Designing a minibinder against a Lachnospiraceae WXG100 protein

The target was a WXG100 family type VII secretion target from Lachnospiraceae.

Target sequence: MMMDVHLKVTPEELKVKAEQVNGHLSALRQRFQSMEQSVNRSASYWQGEAGDMHRRDYQERKEGIGEIFRRLSEQVSDLQAIAANYQESERQVSEFLGDLPSDVIL

Starting binder: MSEEEKEEREEIAETLEKLIELAIEAIELGPSAGIERGFALAKEVKRAYDILLGPEASEEDEERFDELFEEAEELYEEAKKAQ

A model of the two together, with the target as the first chain:
């Protein structure tokens, strides 16, 4: 009858995680900037074809980075909005039903 | 590759894993909008992983991330069938 089910996520949990992940996206952007600086500094101590290729490969990947962060932020914000809508709908249903017992309104 | 660069790559990977875990949770939530946008997020995270980390990722990190993405795909397919 009453089963302990731990597999479902709640809208409230999703909303909280989306907020935390938005903070992590800001950190991700900063981490990428730090990595870029480290890669650029390698030119002073890592010369040769392998080092040049490492720096070139990084620069080629960098060209799409801004769009990547924009898309990620957009998707997380959309999920946050979806979670907030579900959380509000569940709250409204709970408030409506919280006046039990009320089969008075047949 | 410096130790500083390796540390930054690990932090990026951890963040991308949290993002794909968020995507999985959105798919598990169940309503159609969450399912579709959760999978869209998972696909964007996979794209970001390949661009930001891919060439220098270890085989172990790459396998772990691929397993998370495959989990998202399986959950998405199951959720679509249940609709």
């Amino acid at each position: 009858m009453m089963m302990d089910v731990h597999l479902k996520v709640t809208p409230e949990e999703l909303k909280v995680k989306a907020e935390q992940v938005n903070g992590h996206l800001s950190a991700l952007r900063q981490r990428f900037q730090s990595m870029e600086q480290s890669v650029n500094r390698s030119a002073s101590y890592w010369q040769g074809e392998a080092g040049d290729m490492h720096r070139r490969d990084y620069q080629e990947r960098k060209e799409g980075i801004g769009e990547i962060f924009r898309r990620l932020s957009e998707q997380v914000s959309d999920l946050q909005a979806i979670a907030a809508n579900y959380q509000e709908s569940e709250r409204q249903v709970s408030e409506f039903l919280g006046d039990l017992p009320s089969d008075v309104i047949l | 590759m410096s130790e500083e660069e390796k540390e930054e790559r690990e932090e990026i990977a951890e963040t991308l894993e949290k993002l794909i875990e968020l995507a999985i949770e959105a798919i598990e939530l169940g309503p159609s909008a969450g399912i579709e946008r959760g999978f869209a997020l998972a696909k964007e995270v996979k794209r970001a992983y390949d661009i930001l980390l891919g060439p220098e990722a270890s085989e172990e990190d790459e396998e772990r991330f691929d397993e998370l993405f495959e989990e998202a795909e399986e959950l998405y397919e199951e959720a679509k069938k249940a609709q």

Every structure and binding outcome here was computed rather than measured.

1. The first candidate combined Glu8Ile and Ala23Leu in binder helix 1 with Ile51Leu in helix 2, which seemed to help predicted binding. Ile8 gave up a salt bridge to target Arg31 but stayed against Ser34 and Met35. Leu23 reached target Val21, whereas alanine had no steady partner. Leu51 traded target Arg61 for Gly64 and Ile65 while keeping Ile68. Better nonpolar coverage was a plausible reason, though no swap was isolated. All three were carried forward.

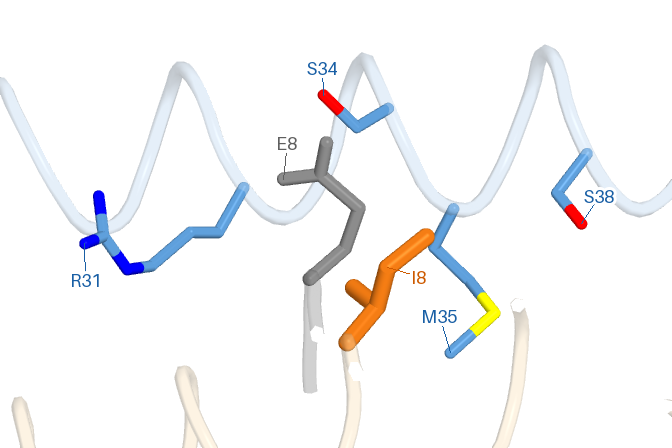
Glu8Ile beside target Arg31, Ser34, Met35 and Ser38, with the old side chain gray, the new one orange and target residues blue. Here and below, any dashes link polar atoms that lie close in one sampled model; the discussion ignores those that don't recur across predictions.

2. With Ile12Val in helix 1 and Ala33Leu and Arg47Gln in helix 2, the binder was predicted to bind less strongly than the best design so far. The pose shifted, and Val12 lay against target Leu28 and Phe32 instead of Arg31. Leu33 lost alanine's contact with target Ile82, and binder Glu4 lost its links to target Ser38 and Arg41. Gln47 removed a positive charge near target Arg71, but any relief was apparently outweighed. The swaps were dropped.

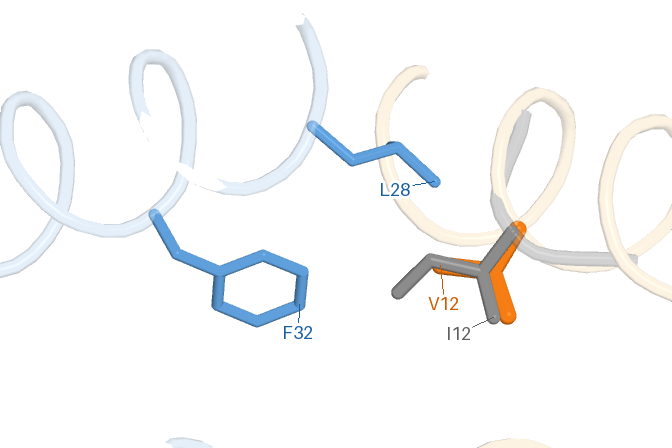
Ile12Val with target Leu28 and Phe32, the old binder overlaid on the new pose.

3. The Ala40Glu variant, altered in helix 2, kept about the same predicted affinity. Alanine and glutamate both only grazed target Gln75, so the added charge seemed to find no useful partner. Alanine stayed.

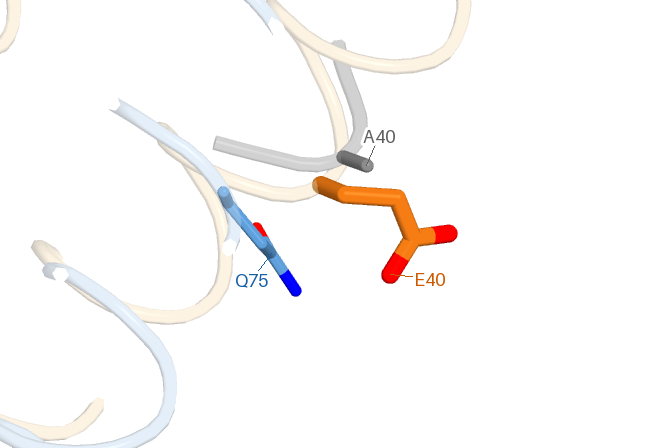
Ala40Glu next to target Gln75.

4. Checked in silico, the helix 2 swaps Arg37Lys, Leu41Trp and Val45His looked like a downgrade. Binder Arg37 had hydrogen-bonded to target Gln75 and touched Asp78, Leu79 and Ile82; lysine kept only Asp78, including the salt bridge. Trp41 held target Gln75 but lost Leu72 and Val76, while His45 met target Arg71. The binder sat in a different pose, perhaps because the rings fitted poorly where aliphatic side chains had been. None was kept.

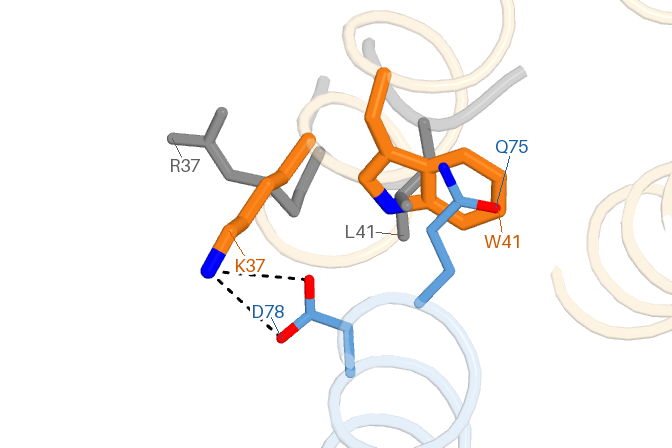
Arg37Lys and Leu41Trp with target Gln75 and Asp78, the old binder overlaid on the new pose.

5. Carrying Ile12Val, Arg37His and the loop swap Glu56Ala, the binder formed a far weaker modelled interaction than the best design so far. Position 12 moved from target Arg31 to Leu28. His37 still touched target Asp78, Leu79 and Ile82, but this shorter, mostly neutral side chain made neither arginine's salt bridge nor its hydrogen bond. Ala56 could not pair with target Arg61. The combined loss of polar contacts may have been responsible, and the set was discarded.

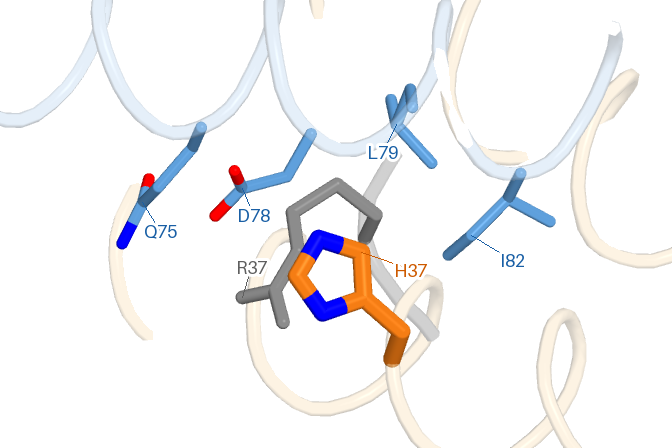
Arg37His among target Gln75, Asp78, Leu79 and Ile82.

6. The next swap was Leu51Phe in helix 2, and the predicted hold was neither tighter nor looser. The ring kept target Gly64 and Ile68 and exchanged Ile65 for Arg61. This patch seemed to accept either hydrophobic shape, and leucine remained.

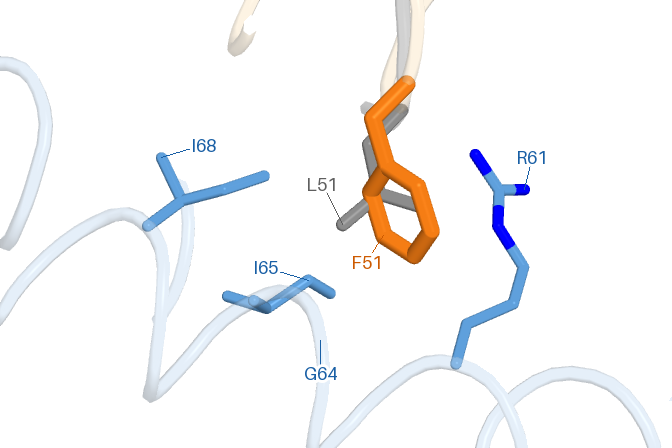
Leu51Phe with target Arg61, Gly64, Ile65 and Ile68.

7. Glu4Asp, Glu5Thr and Arg9Leu, early in helix 1, seemed to hurt predicted binding. Asp4 kept the salt bridge to target Arg41 but lost the hydrogen bond to Ser38, and Thr5 no longer bonded to target His54. Leu9 stayed on target Met35 and removed a like charge near Arg61. The shorter side chains at 4 and 5 probably lacked glutamate's reach. All three swaps were left behind.

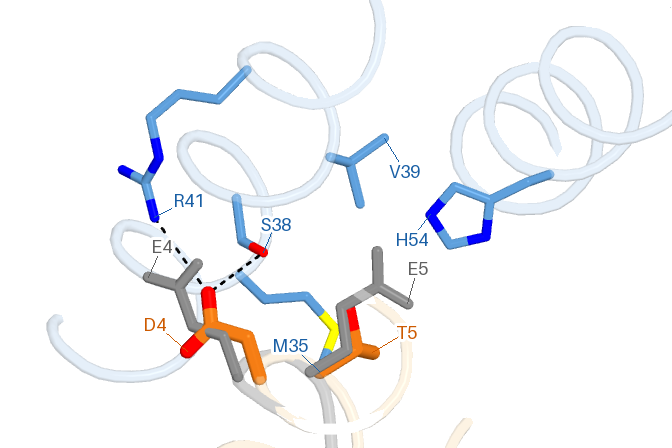
Glu5Thr and Glu4Asp near target Met35, Ser38, Arg41 and His54.

8. Edited by Glu5Arg and Leu22Ile in helix 1 and Val45Ile in helix 2, the binder was expected to bind far less strongly. Arg5 left target His54 and hydrogen-bonded to Ser38 and Tyr45. Ile22 exchanged target Gln20 and His24 for Lys17, and neighbouring binder Leu23 came off target Val21. Ile45 pressed on target Leu72, which valine had only brushed. The new contacts apparently did not make up for the lost ones, and nothing was retained.

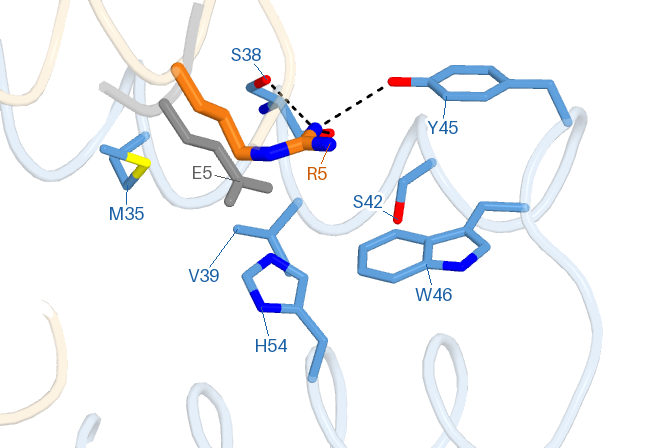
Glu5Arg with target residues including Met35, Ser38, Tyr45 and His54.

9. The Glu10Lys variant held on to its computed affinity. Neither side chain at this helix 1 position made lasting contact with the target, which likely explained why reversing the charge mattered so little. Glutamate stayed.

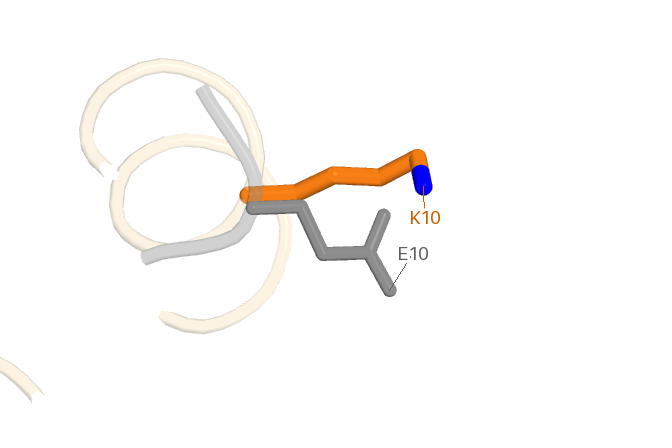
Glu10Lys, with no target residue close enough to draw.

10. In silico, Glu56Asp looked like a wash. The shorter acid lost the loop's salt bridge to target Arg61, suggesting that this pair contributed little and was not the main trouble in candidate 5. The swap was not adopted.

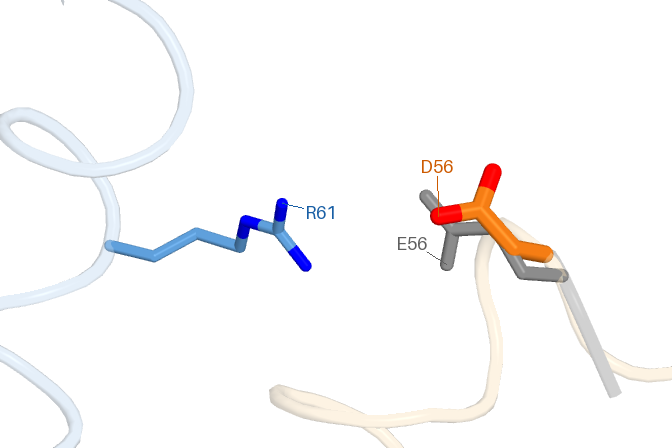
Glu56Asp near target Arg61.

11. With Leu41Ile, Glu44Thr and Leu52Met along helix 2, the modelled interaction was stronger than that of the best design so far. Ile41 kept target Gln75 and Val76, lost Leu72 and added Leu25 and Leu79. Thr44 stayed on target Leu72 and replaced a salt bridge to Arg71 with a hydrogen bond to Gln75. Met52 kept target Phe32, traded Ile65 for Met35 and made a backbone hydrogen bond to Arg61. A closer fit to this largely nonpolar surface may have outweighed the lost charge pairing. The three went forward together.

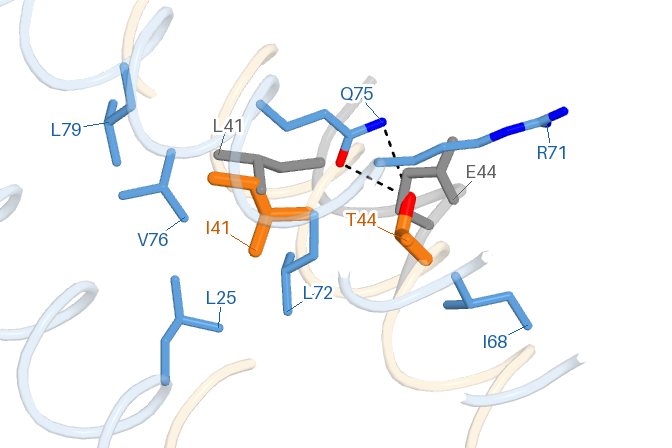
Leu41Ile and Glu44Thr with target Leu25, Arg71, Leu72, Gln75, Val76 and Leu79.

12. The swap was Leu22Thr in helix 1, and the predicted hold became tighter. Leucine had rested on target Gln20 and Val21. Threonine kept target Val21, touched Lys17 and hydrogen-bonded to His24. Elsewhere, binder Glu56 regained the salt bridge to target Arg61 that it had lost in candidate 11. A smaller side chain seemed to suit this partly polar spot, and this became the best design so far.

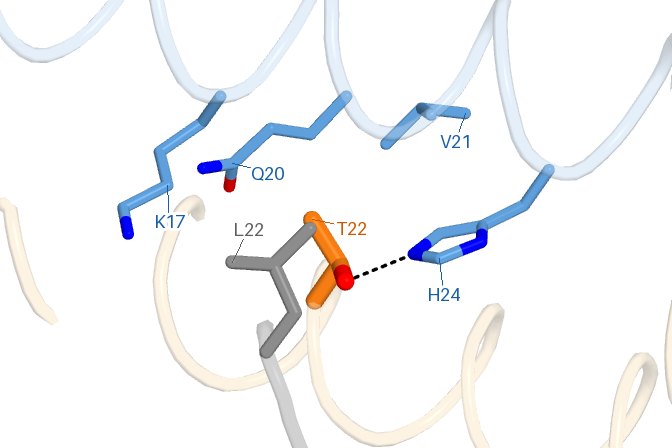
Leu22Thr among target Lys17, Gln20, Val21 and His24.

13. Leu19Met in helix 1, with Ala40Glu and Ile41Leu in helix 2, seemed not to matter for predicted binding. Met19 kept target His24 and traded Val21 for Leu25. Position 40 bonded to target Gln75 through its backbone with either side chain. Leu41 lost target Leu79 at no net cost, hinting that isoleucine alone had not driven the gain in candidate 11. The swaps were set aside.

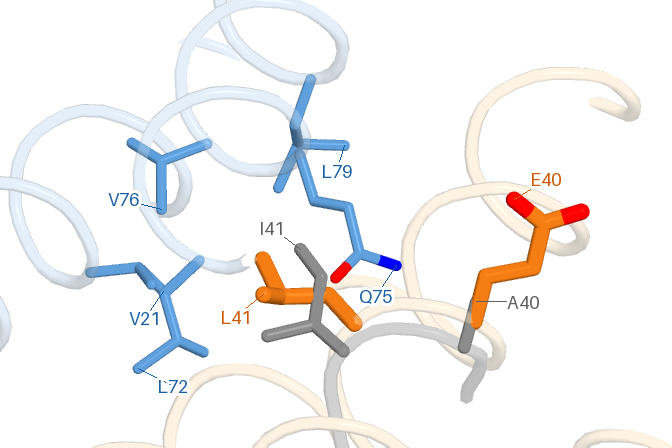
Ile41Leu and Ala40Glu with target Val21, Leu72, Gln75, Val76 and Leu79.

14. With Pro31Ala in the loop between helices 1 and 2, the binder was predicted to bind about as strongly. Alanine leaned on target Tyr86 as proline had, so the ring appeared unnecessary for that contact. Proline remained.

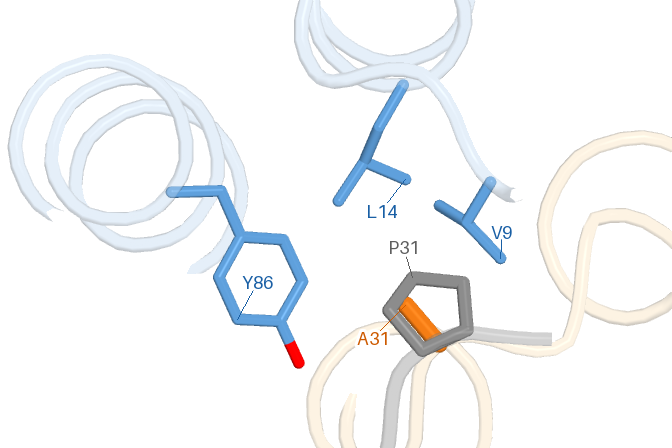
Pro31Ala near target Val9, Leu14 and Tyr86.

15. The variant with Glu4Asp, Val45Pro and Leu51Asp lost a great deal of predicted affinity. Asp4 again kept target Arg41 but let go of Ser38. Pro45 touched target Leu72, although proline tends to distort a helix. Asp51 gave up all of leucine's packing on target Arg61, Gly64, Ile65 and Ile68, making only a backbone hydrogen bond to Arg61. A charge facing that greasy patch and a strained helix 2 were both plausible causes. The set was rejected.

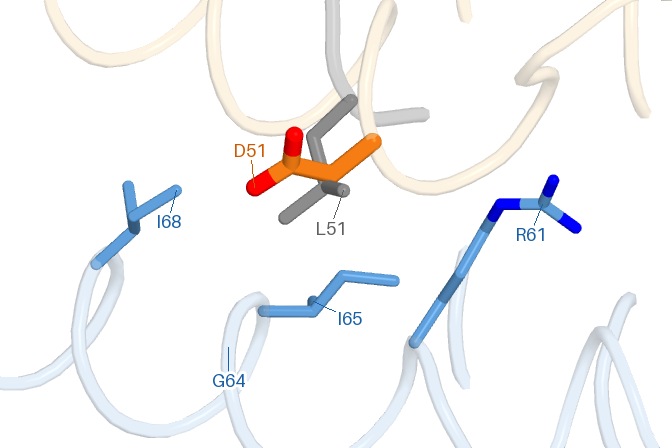
Leu51Asp beside target Arg61, Gly64, Ile65 and Ile68.

16. Modelled together, Leu19Glu and Ala26Lys in helix 1 and Leu51Ile in helix 2 looked like a major downgrade. Glu19 gained a hydrogen bond to target His24 but put a charge against nonpolar Val21. Lys26, like alanine, only skimmed the target. Ile51 kept target Ile65 and Ile68 but lost Arg61 and Gly64. Partly burying an acid and thinning the packing at 51 could each have contributed. None went forward.

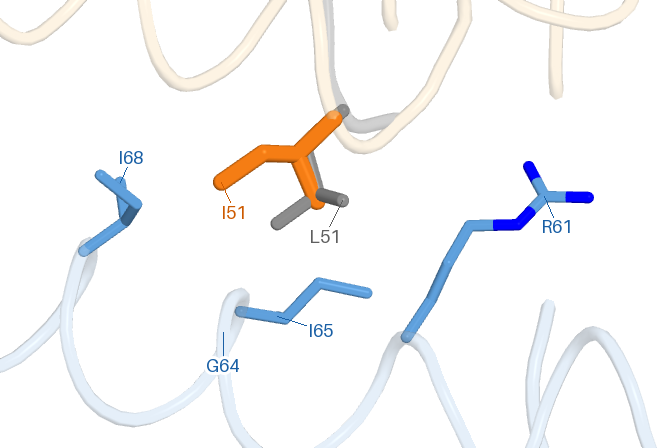
Leu51Ile with target Arg61, Gly64, Ile65 and Ile68.

17. Carrying Thr22Val, Lys43Glu and Glu56Gly, the binder roughly matched the best design so far in predicted strength. Val22 kept target Lys17 and Val21 and added Gln20, but could not hydrogen-bond to His24. Position 43 in helix 2 had no steady partner either way, and Gly56 lost the bridge to target Arg61. Since valine resembles threonine in shape, compact size at 22 may have mattered more than the hydroxyl. The swaps were not kept.

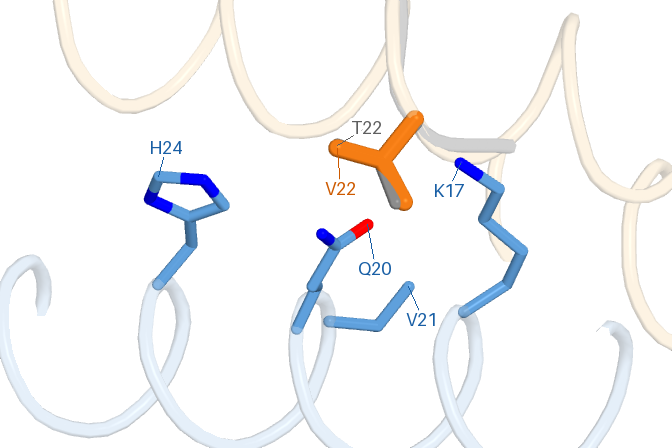
Thr22Val among target Lys17, Gln20, Val21 and His24.

The overall best was candidate 12, carrying Glu8Ile, Leu22Thr, Ala23Leu, Leu41Ile, Glu44Thr, Ile51Leu and Leu52Met. Its predicted binding was far better than the starting binder's, and its interface was modelled with confidence.

Final binder: MSEEEKEIREEIAETLEKLIETLIEAIELGPSAGIERGFAIAKTVKRAYDLMLGPEASEEDEERFDELFEEAEELYEEAKKAQ

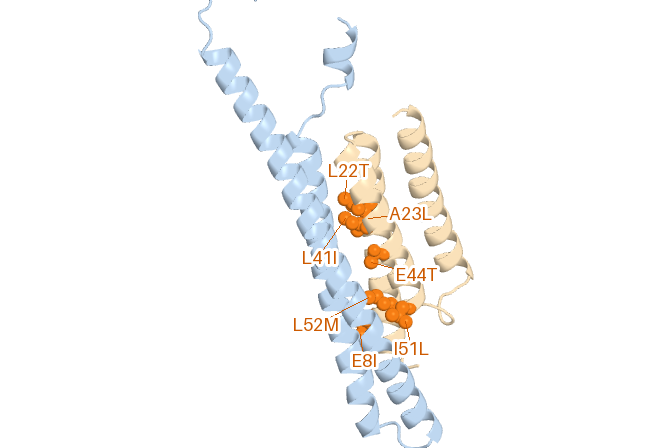
The final complex, with the target pale blue, the binder pale orange and side chains that differ from the start as orange spheres.

For this target, the predictions favored two helices with a mostly hydrophobic contact face. On helix 1, that meant Ile8 against target Met35, Leu16 against target Leu28, and Leu19 and Leu23 around target Val21. Position 22 did best with compact threonine or valine, and Leu22Thr was the only gain traced to a single swap. On helix 2, the predictions favored isoleucine or leucine at 41 by target Val76, and leucine or phenylalanine at 51 over target Gly64 and Ile68. Thr44, bonded to target Gln75, and Met52, which ended up against target Leu28, Ile65 and Phe69, were supported only as part of a group.

Around that core, the predictions favored keeping long polar side chains: Glu4 for target Arg41, Glu5 for target His54, and Arg37 by target Ile82. Binder positions 10, 31, 40 and 56 tolerated the single swaps tried. The predictions argued against acids at 19 and 51, shorter side chains at 4 and 5, arginine at 5, valine at 12, tryptophan at 41, and histidine or proline at 45, although each of these was seen only alongside other swaps.